Single-residue variants of a minibinder against a molybdenum cofactor carrier

The target was a molybdenum cofactor carrier from Alphaproteobacteria, possibly a single domain of the full protein. The site comprised a strand available for backbone pairing, a neighbouring helix and the surrounding loops. All structures and binding effects described here are model predictions, and experiments might show otherwise.

Target sequence: MALEKIISGGQTGVDRAALDAALAGDFPCGGWAPLGREAEDGIIPQHYPLDECGQSGTEERTRLNVRDSDATLILTKGADPAALVDGTGLTIEWAAKLSKPYLVVDLGQPADPDGVAECLQGTGILVLNIAGPRESTAPGIYKSALDFINALMAIIERQS

Starting binder, 81 residues: HPEMSKRRLIIAFPEPMTPEELREFRAELSEIAIRAGIDIEVTVEGKEVTIDITAPVKGSARAYREVFEVLMRFFRKVKAR

In silico complex, binder last:
Amino acid sequence: MALEKIISGGQTGVDRAALDAALAGDFPCGGWAPLGREAEDGIIPQHYPLDECGQSGTEERTRLNVRDSDATLILTKGADPAALVDGTGLTIEWAAKLSKPYLVVDLGQPADPDGVAECLQGTGILVLNIAGPRESTAPGIYKSALDFINALMAIIERQS
Amino acid sequence: HPEMSKRRLIIAFPEPMTPEELREFRAELSEIAIRAGIDIEVTVEGKEVTIDITAPVKGSARAYREVFEVLMRFFRKVKAR
């Protein structure tokens, strides 16, 4: 079984990098955005294929993205994602509440997209939620996440 | 002198593993760690299971897959109870 879809919340940083990587690679993507499509850089552009949930703010769309995925990949810069004050902390909280697995990758250390690709392969994970800090919280995270996700998707496509 | 990475897998089980299930779970992960020459640390707090893996950046992909397969098998077993 191979990964079929990536979802995120459309925020700057990791969320946006996931959508940009998927769209550039013509890989199915989507996810839930808050009512009003707000992100820290303004209104999330309409070309991102996100559905608006019924509430503004980050909690409901975060819950729905965890609910609608088989697992979450959290990309962070630094050791403790639980200390984050943005939607990443909410993602961890909802993953625990909904008994969904998540994998944390610290992009401040040598990356290993092959290891992540192997975790996804053959384990029944079809829809992957990708989460992490917004750009203002971890400057540079968008580019680091984009590079990692591009590499990850290239490995997955060769395997399928 | 391979580069090393740390990866963390976390899941909240729907119910805690029994002592017997946990012993089997730890034994299977220990076998993978020994066979692959990697470090696996398991932390369990009630329903929450954390697996910390320290392994070479290259050449460890199969071990990660085996660890995740064990984790998901025990998760599904507990969920089905």

The binder's first strand paired with the target through backbone hydrogen bonds from Arg8 to target Val104 and from Ile10 to target Tyr102. Its second helix lay across the adjacent surface. Each trial made one swap in the incumbent, the best binder up to that point.

Trial 1 made R65S in the second helix, where Arg65 formed a salt bridge with target Glu118. With this swap, the binder was expected to bind less tightly. No reliable pose emerged, but serine probably lacked the reach and charge to engage the glutamate.

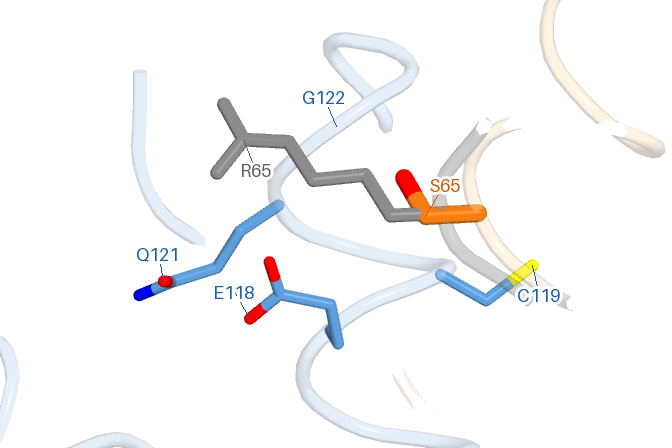
R65S near target Glu118 and Gln121, with the old side chain in gray, the new one in orange and target residues in blue. The close-ups each come from a single predicted structure, whose polar contacts are dashed; the description keeps to bonds found in a majority of the models.

Trial 2 introduced I11Y in the first strand, where Ile11 rested against target Lys100 and Pro101. The modelled interaction lost much of its strength against the incumbent. The variant could not be placed with confidence, and the tyrosine ring may have been too bulky for this loop.

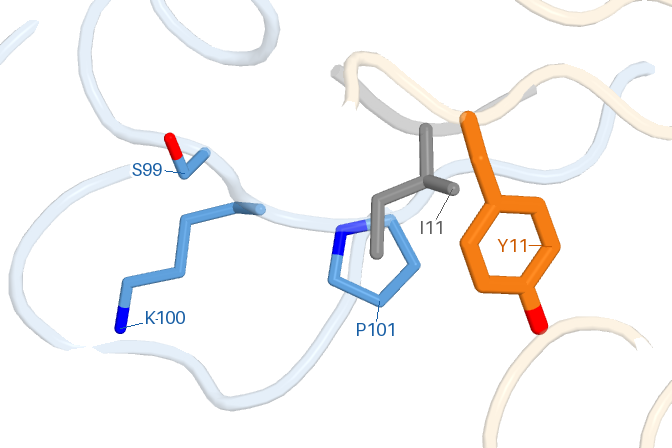
I11Y beside target Ser99, Lys100 and Pro101.

Trial 3 tested F68Q at a helix position that contacted target Cys119, Thr123 and Ile125. The result was a large loss of predicted affinity. The binding geometry became uncertain, plausibly because a polar amide was a poor cover for this mostly nonpolar patch.

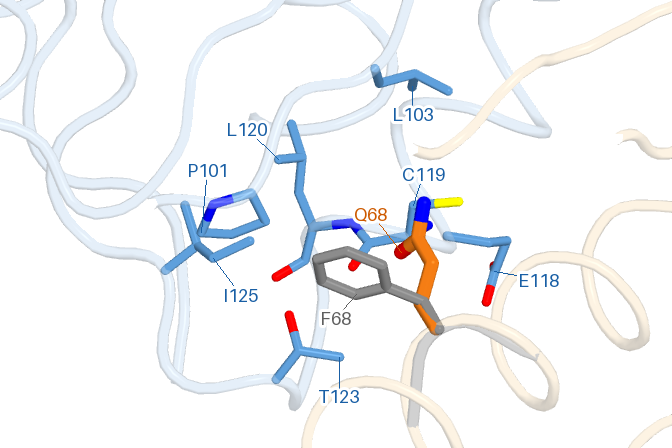
F68Q laid onto the earlier design's pose, near target Pro101, Cys119, Thr123 and Ile125.

Trial 4 made V57K in a binder loop, where Val57 grazed target Pro110, Ala111 and Asp112. The swap was judged detrimental to predicted binding, and the starting design remained the incumbent. No dependable pose was available to explain why lysine fared poorly despite the nearby aspartate.

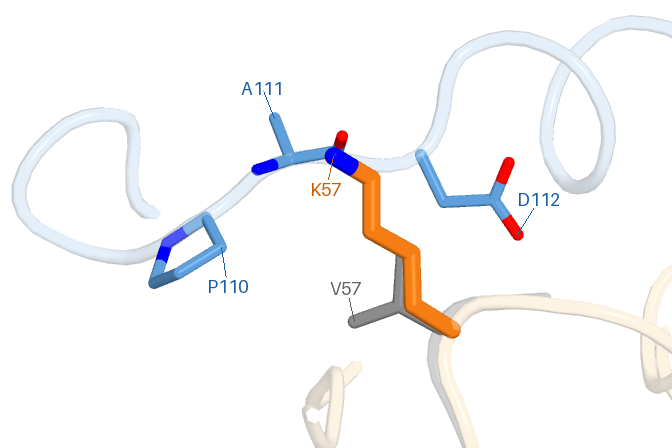
V57K near target Pro110, Ala111 and Asp112.

Trial 5 introduced I11L at the strand position facing target Lys100 and Pro101. The binder's modelled grip was thereby tightened greatly, and the variant became the incumbent. Leu11 kept those contacts and also reached target Ser99. Moving the branch farther from the backbone probably improved the fit without adding the bulk of tyrosine.

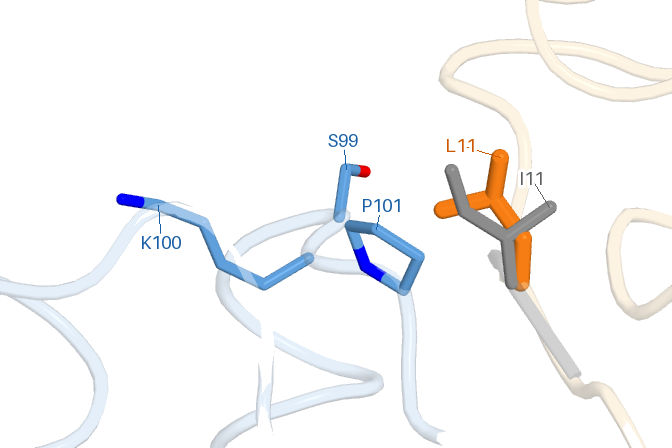
I11L beside target Ser99, Lys100 and Pro101.

Trial 6 tested M72V in the helix, where Met72 lay against target Pro101. The prediction was a severely impaired binder. Its placement was uncertain, but valine may have been too short to reach the proline, and it is also less suited to a helix.

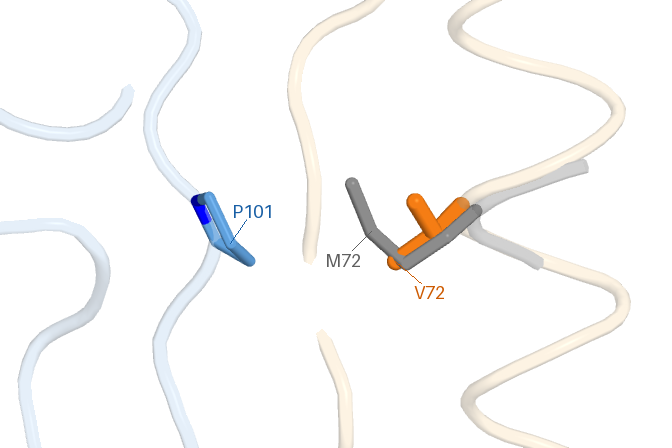
M72V beside target Pro101.

Trial 7 made V57D in the loop, where the incumbent's Val57 now sat against target Asp112. The variant was expected to bind less tightly. Asp57 only brushed target Pro110 and Asp112, and binder Glu3 lost its contact with Pro110. Repulsion between the aspartates may have contributed, although the earlier lysine result suggested that either charge was unfavorable.

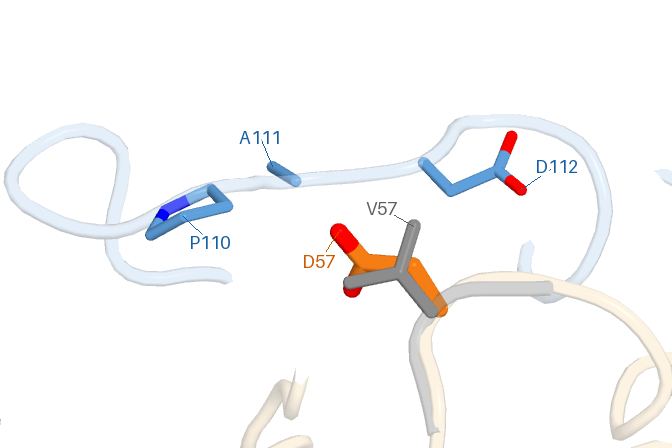
V57D near target Pro110, Ala111 and Asp112.

Trial 8 introduced V57R, again replacing the valine that met target Asp112. The computed interaction was far weaker than the incumbent's. Arg57 scarcely reached Asp112, and binder Glu3 again parted from target Pro110. Together, the swaps here suggested that a compact, uncharged side chain helped seat this end of the binder.

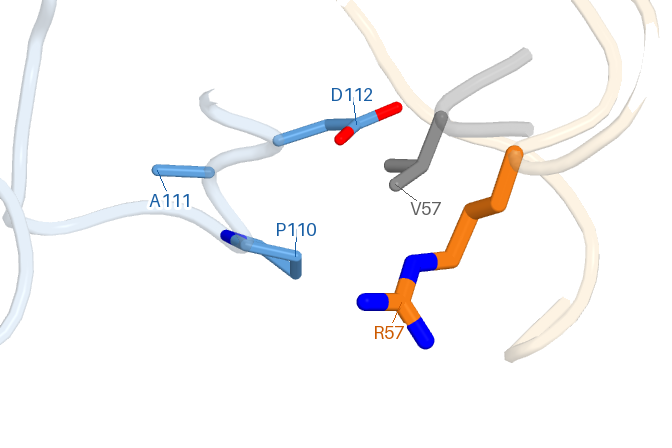
V57R near target Pro110, Ala111 and Asp112.

Trial 9 tested I10V in the strand, where Ile10 leaned on target Tyr102 and paired with its backbone. A large gain in predicted affinity followed, and the swap was carried forward with I11L. Val10 kept both interactions, while binder Arg8 gained packing against target Val104 and binder Leu9 lost contact with target Leu103. The smaller side chain may have let the paired strands settle differently, although the contacts did not explain the size of the gain.

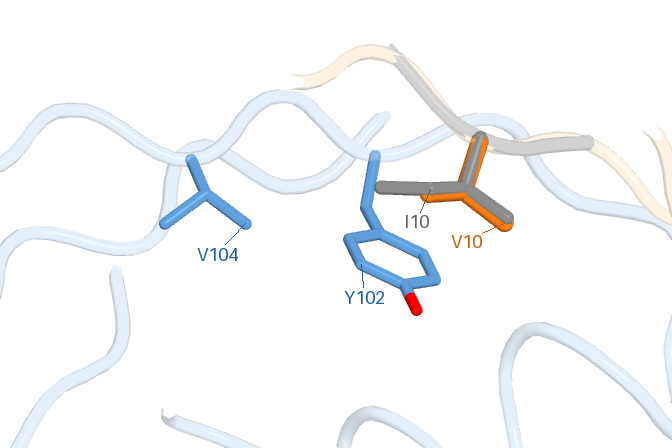
I10V beside target Tyr102 and Val104.

Trial 10 made F68V in the helix, where Phe68 now spanned target Pro101, Cys119, Thr123 and Ile125. The computed effect on binding was detrimental. Val68 touched target Cys119, Gly122 and Thr123 but missed Pro101 and Ile125. Binder Tyr64 and Met72 gained contacts with target Cys119 and Thr123, respectively, while binder Arg8 lost its packing against target Val104. As with glutamine, the likely cost was the removal of a broad nonpolar ring.

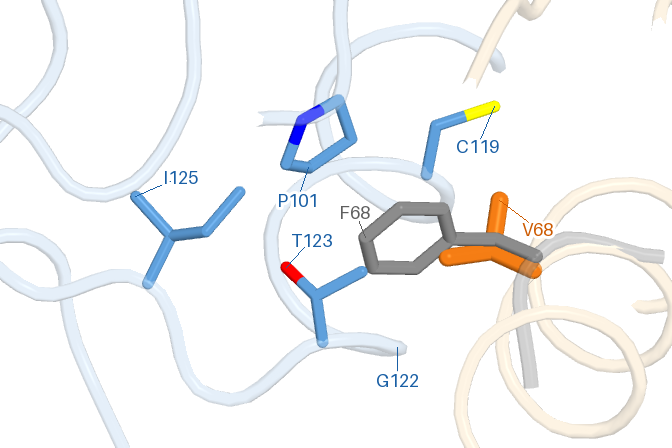
F68V among target Pro101, Cys119, Gly122, Thr123 and Ile125.

Trial 11 introduced R7L in the strand, where Arg7 contacted target Val105 and hydrogen-bonded to the backbone of target Asp112. The predicted grip tightened, and R7L joined I10V+I11L in the incumbent. Leu7 lay against target Leu103, binder Leu9 regained that same partner, and binder Ser5 met target Ala111. The added nonpolar packing apparently outweighed the lost hydrogen bond.

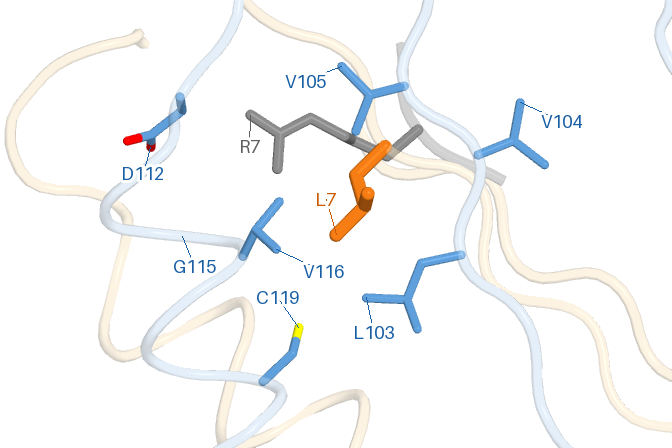
R7L near target Leu103, Val105 and Asp112.

Trial 12 tested F75H in the helix, where Phe75 rested on target Ser99. The variant was predicted to be an equivalent binder and was not retained. His75 hydrogen-bonded to the serine, so a polar contact may have replaced packing of similar value.

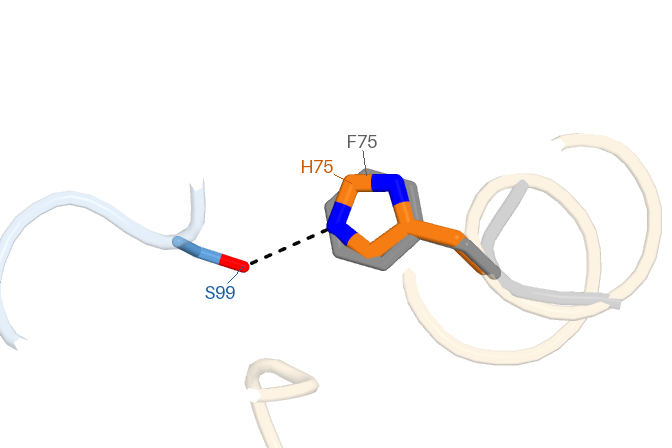
F75H beside target Ser99.

Trial 13 made R76H at a helix position that lightly touched target Thr123. The binder was expected to bind about as tightly, and the incumbent stood. His76 made no persistent target contact, suggesting that the arginine had contributed little.

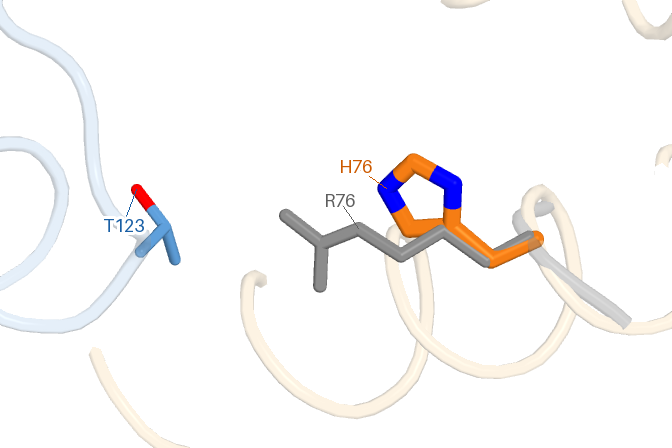
R76H near target Thr123.

Trial 14 introduced R62K in the helix, where Arg62 skimmed target Glu118. The modelled interaction roughly kept the strength of the incumbent, which stayed in place. Lys62 preserved the positive charge and the marginal contact, probably explaining the similarity.

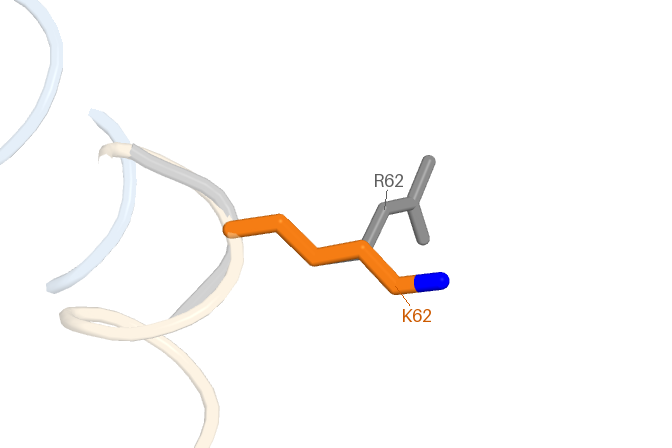
R62K, with no target residue close enough to be drawn.

Trial 15 tested K6R early in the strand, where Lys6 brushed target Val104 and Pro110. Predicted affinity was near parity, and the swap was set aside. Arg6 additionally grazed target Gln109, but these contacts were apparently too light to matter.

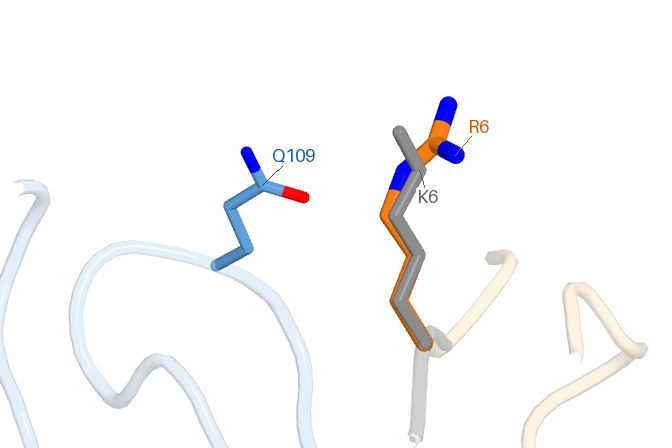
K6R near target Gln109.

Trial 16 made E69N in the helix, where Glu69 just reached target Thr123. The swap was judged inconsequential for predicted binding and was not kept. Asn69 made only glancing contact with target Gly122 and Thr123, suggesting little role for the original charge.

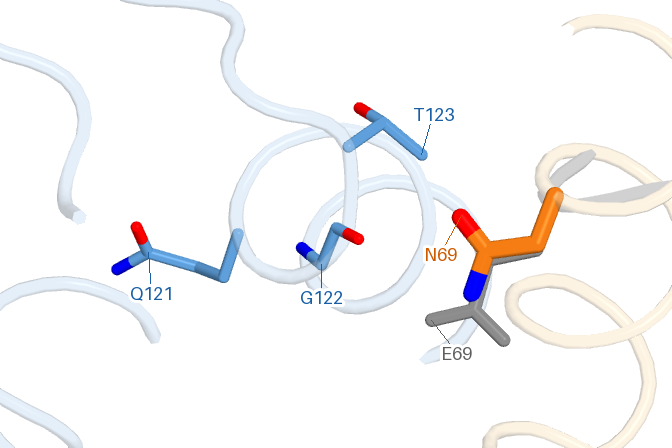
E69N near target Gln121, Gly122 and Thr123.

Trial 17 introduced A61G in the helix, where Ala61 sat against target Asp114 and Glu118. The modelled grip stayed much as it was, and the incumbent was retained. Gly61 kept only a faint contact with Glu118, so the alanine methyl group appeared dispensable.

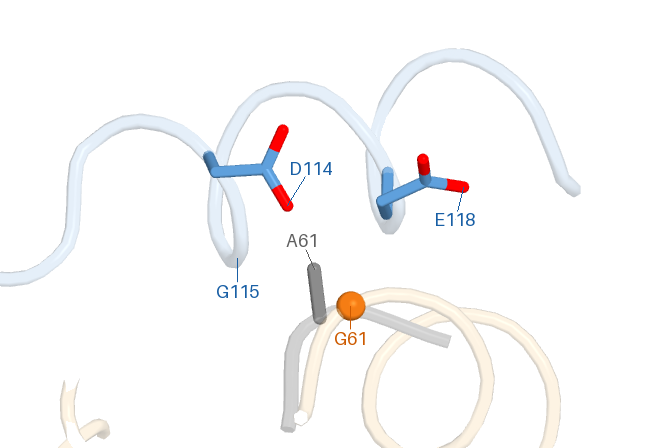
A61G near target Asp114, Gly115 and Glu118.

The best design overall carried R7L+I10V+I11L. Its predicted binding was far better than that of the starting design, and its interface was modelled with confidence.

Final sequence: HPEMSKLRLVLAFPEPMTPEELREFRAELSEIAIRAGIDIEVTVEGKEVTIDITAPVKGSARAYREVFEVLMRFFRKVKAR

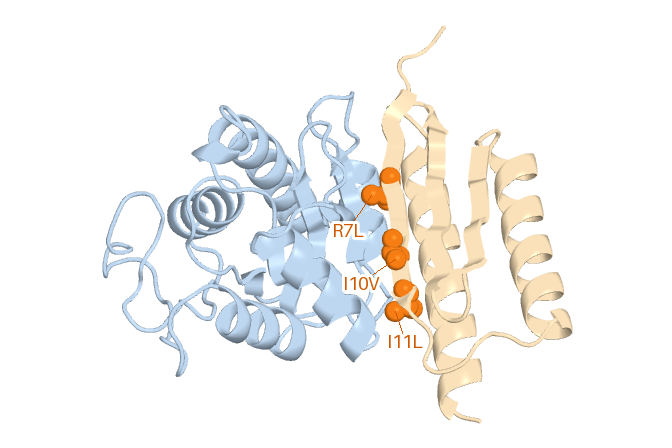
The whole final complex, with the target in pale blue, the binder in pale orange and the side chains changed by R7L+I10V+I11L as orange spheres.

For this target, the predictions favored a binder strand that paired with the backbone at target Tyr102 and Val104 and carried aliphatic side chains of suitable shape. These were leucine at binder position 7 against target Leu103, valine at 10 against Tyr102, and leucine at 11 against the Ser99 to Pro101 loop. On the binder helix, they favored Arg65 for its salt bridge to target Glu118, the ring of Phe68 across the patch around target Cys119 and Ile125, and the long, flexible Met72 against target Pro101. Binder positions 6, 61, 62, 69, 75 and 76 each tolerated the one alternative tried. The predictions argued against tyrosine at binder position 11, a charged replacement for Val57, serine at 65, and smaller or polar replacements at 68, as well as shortening Met72 to valine.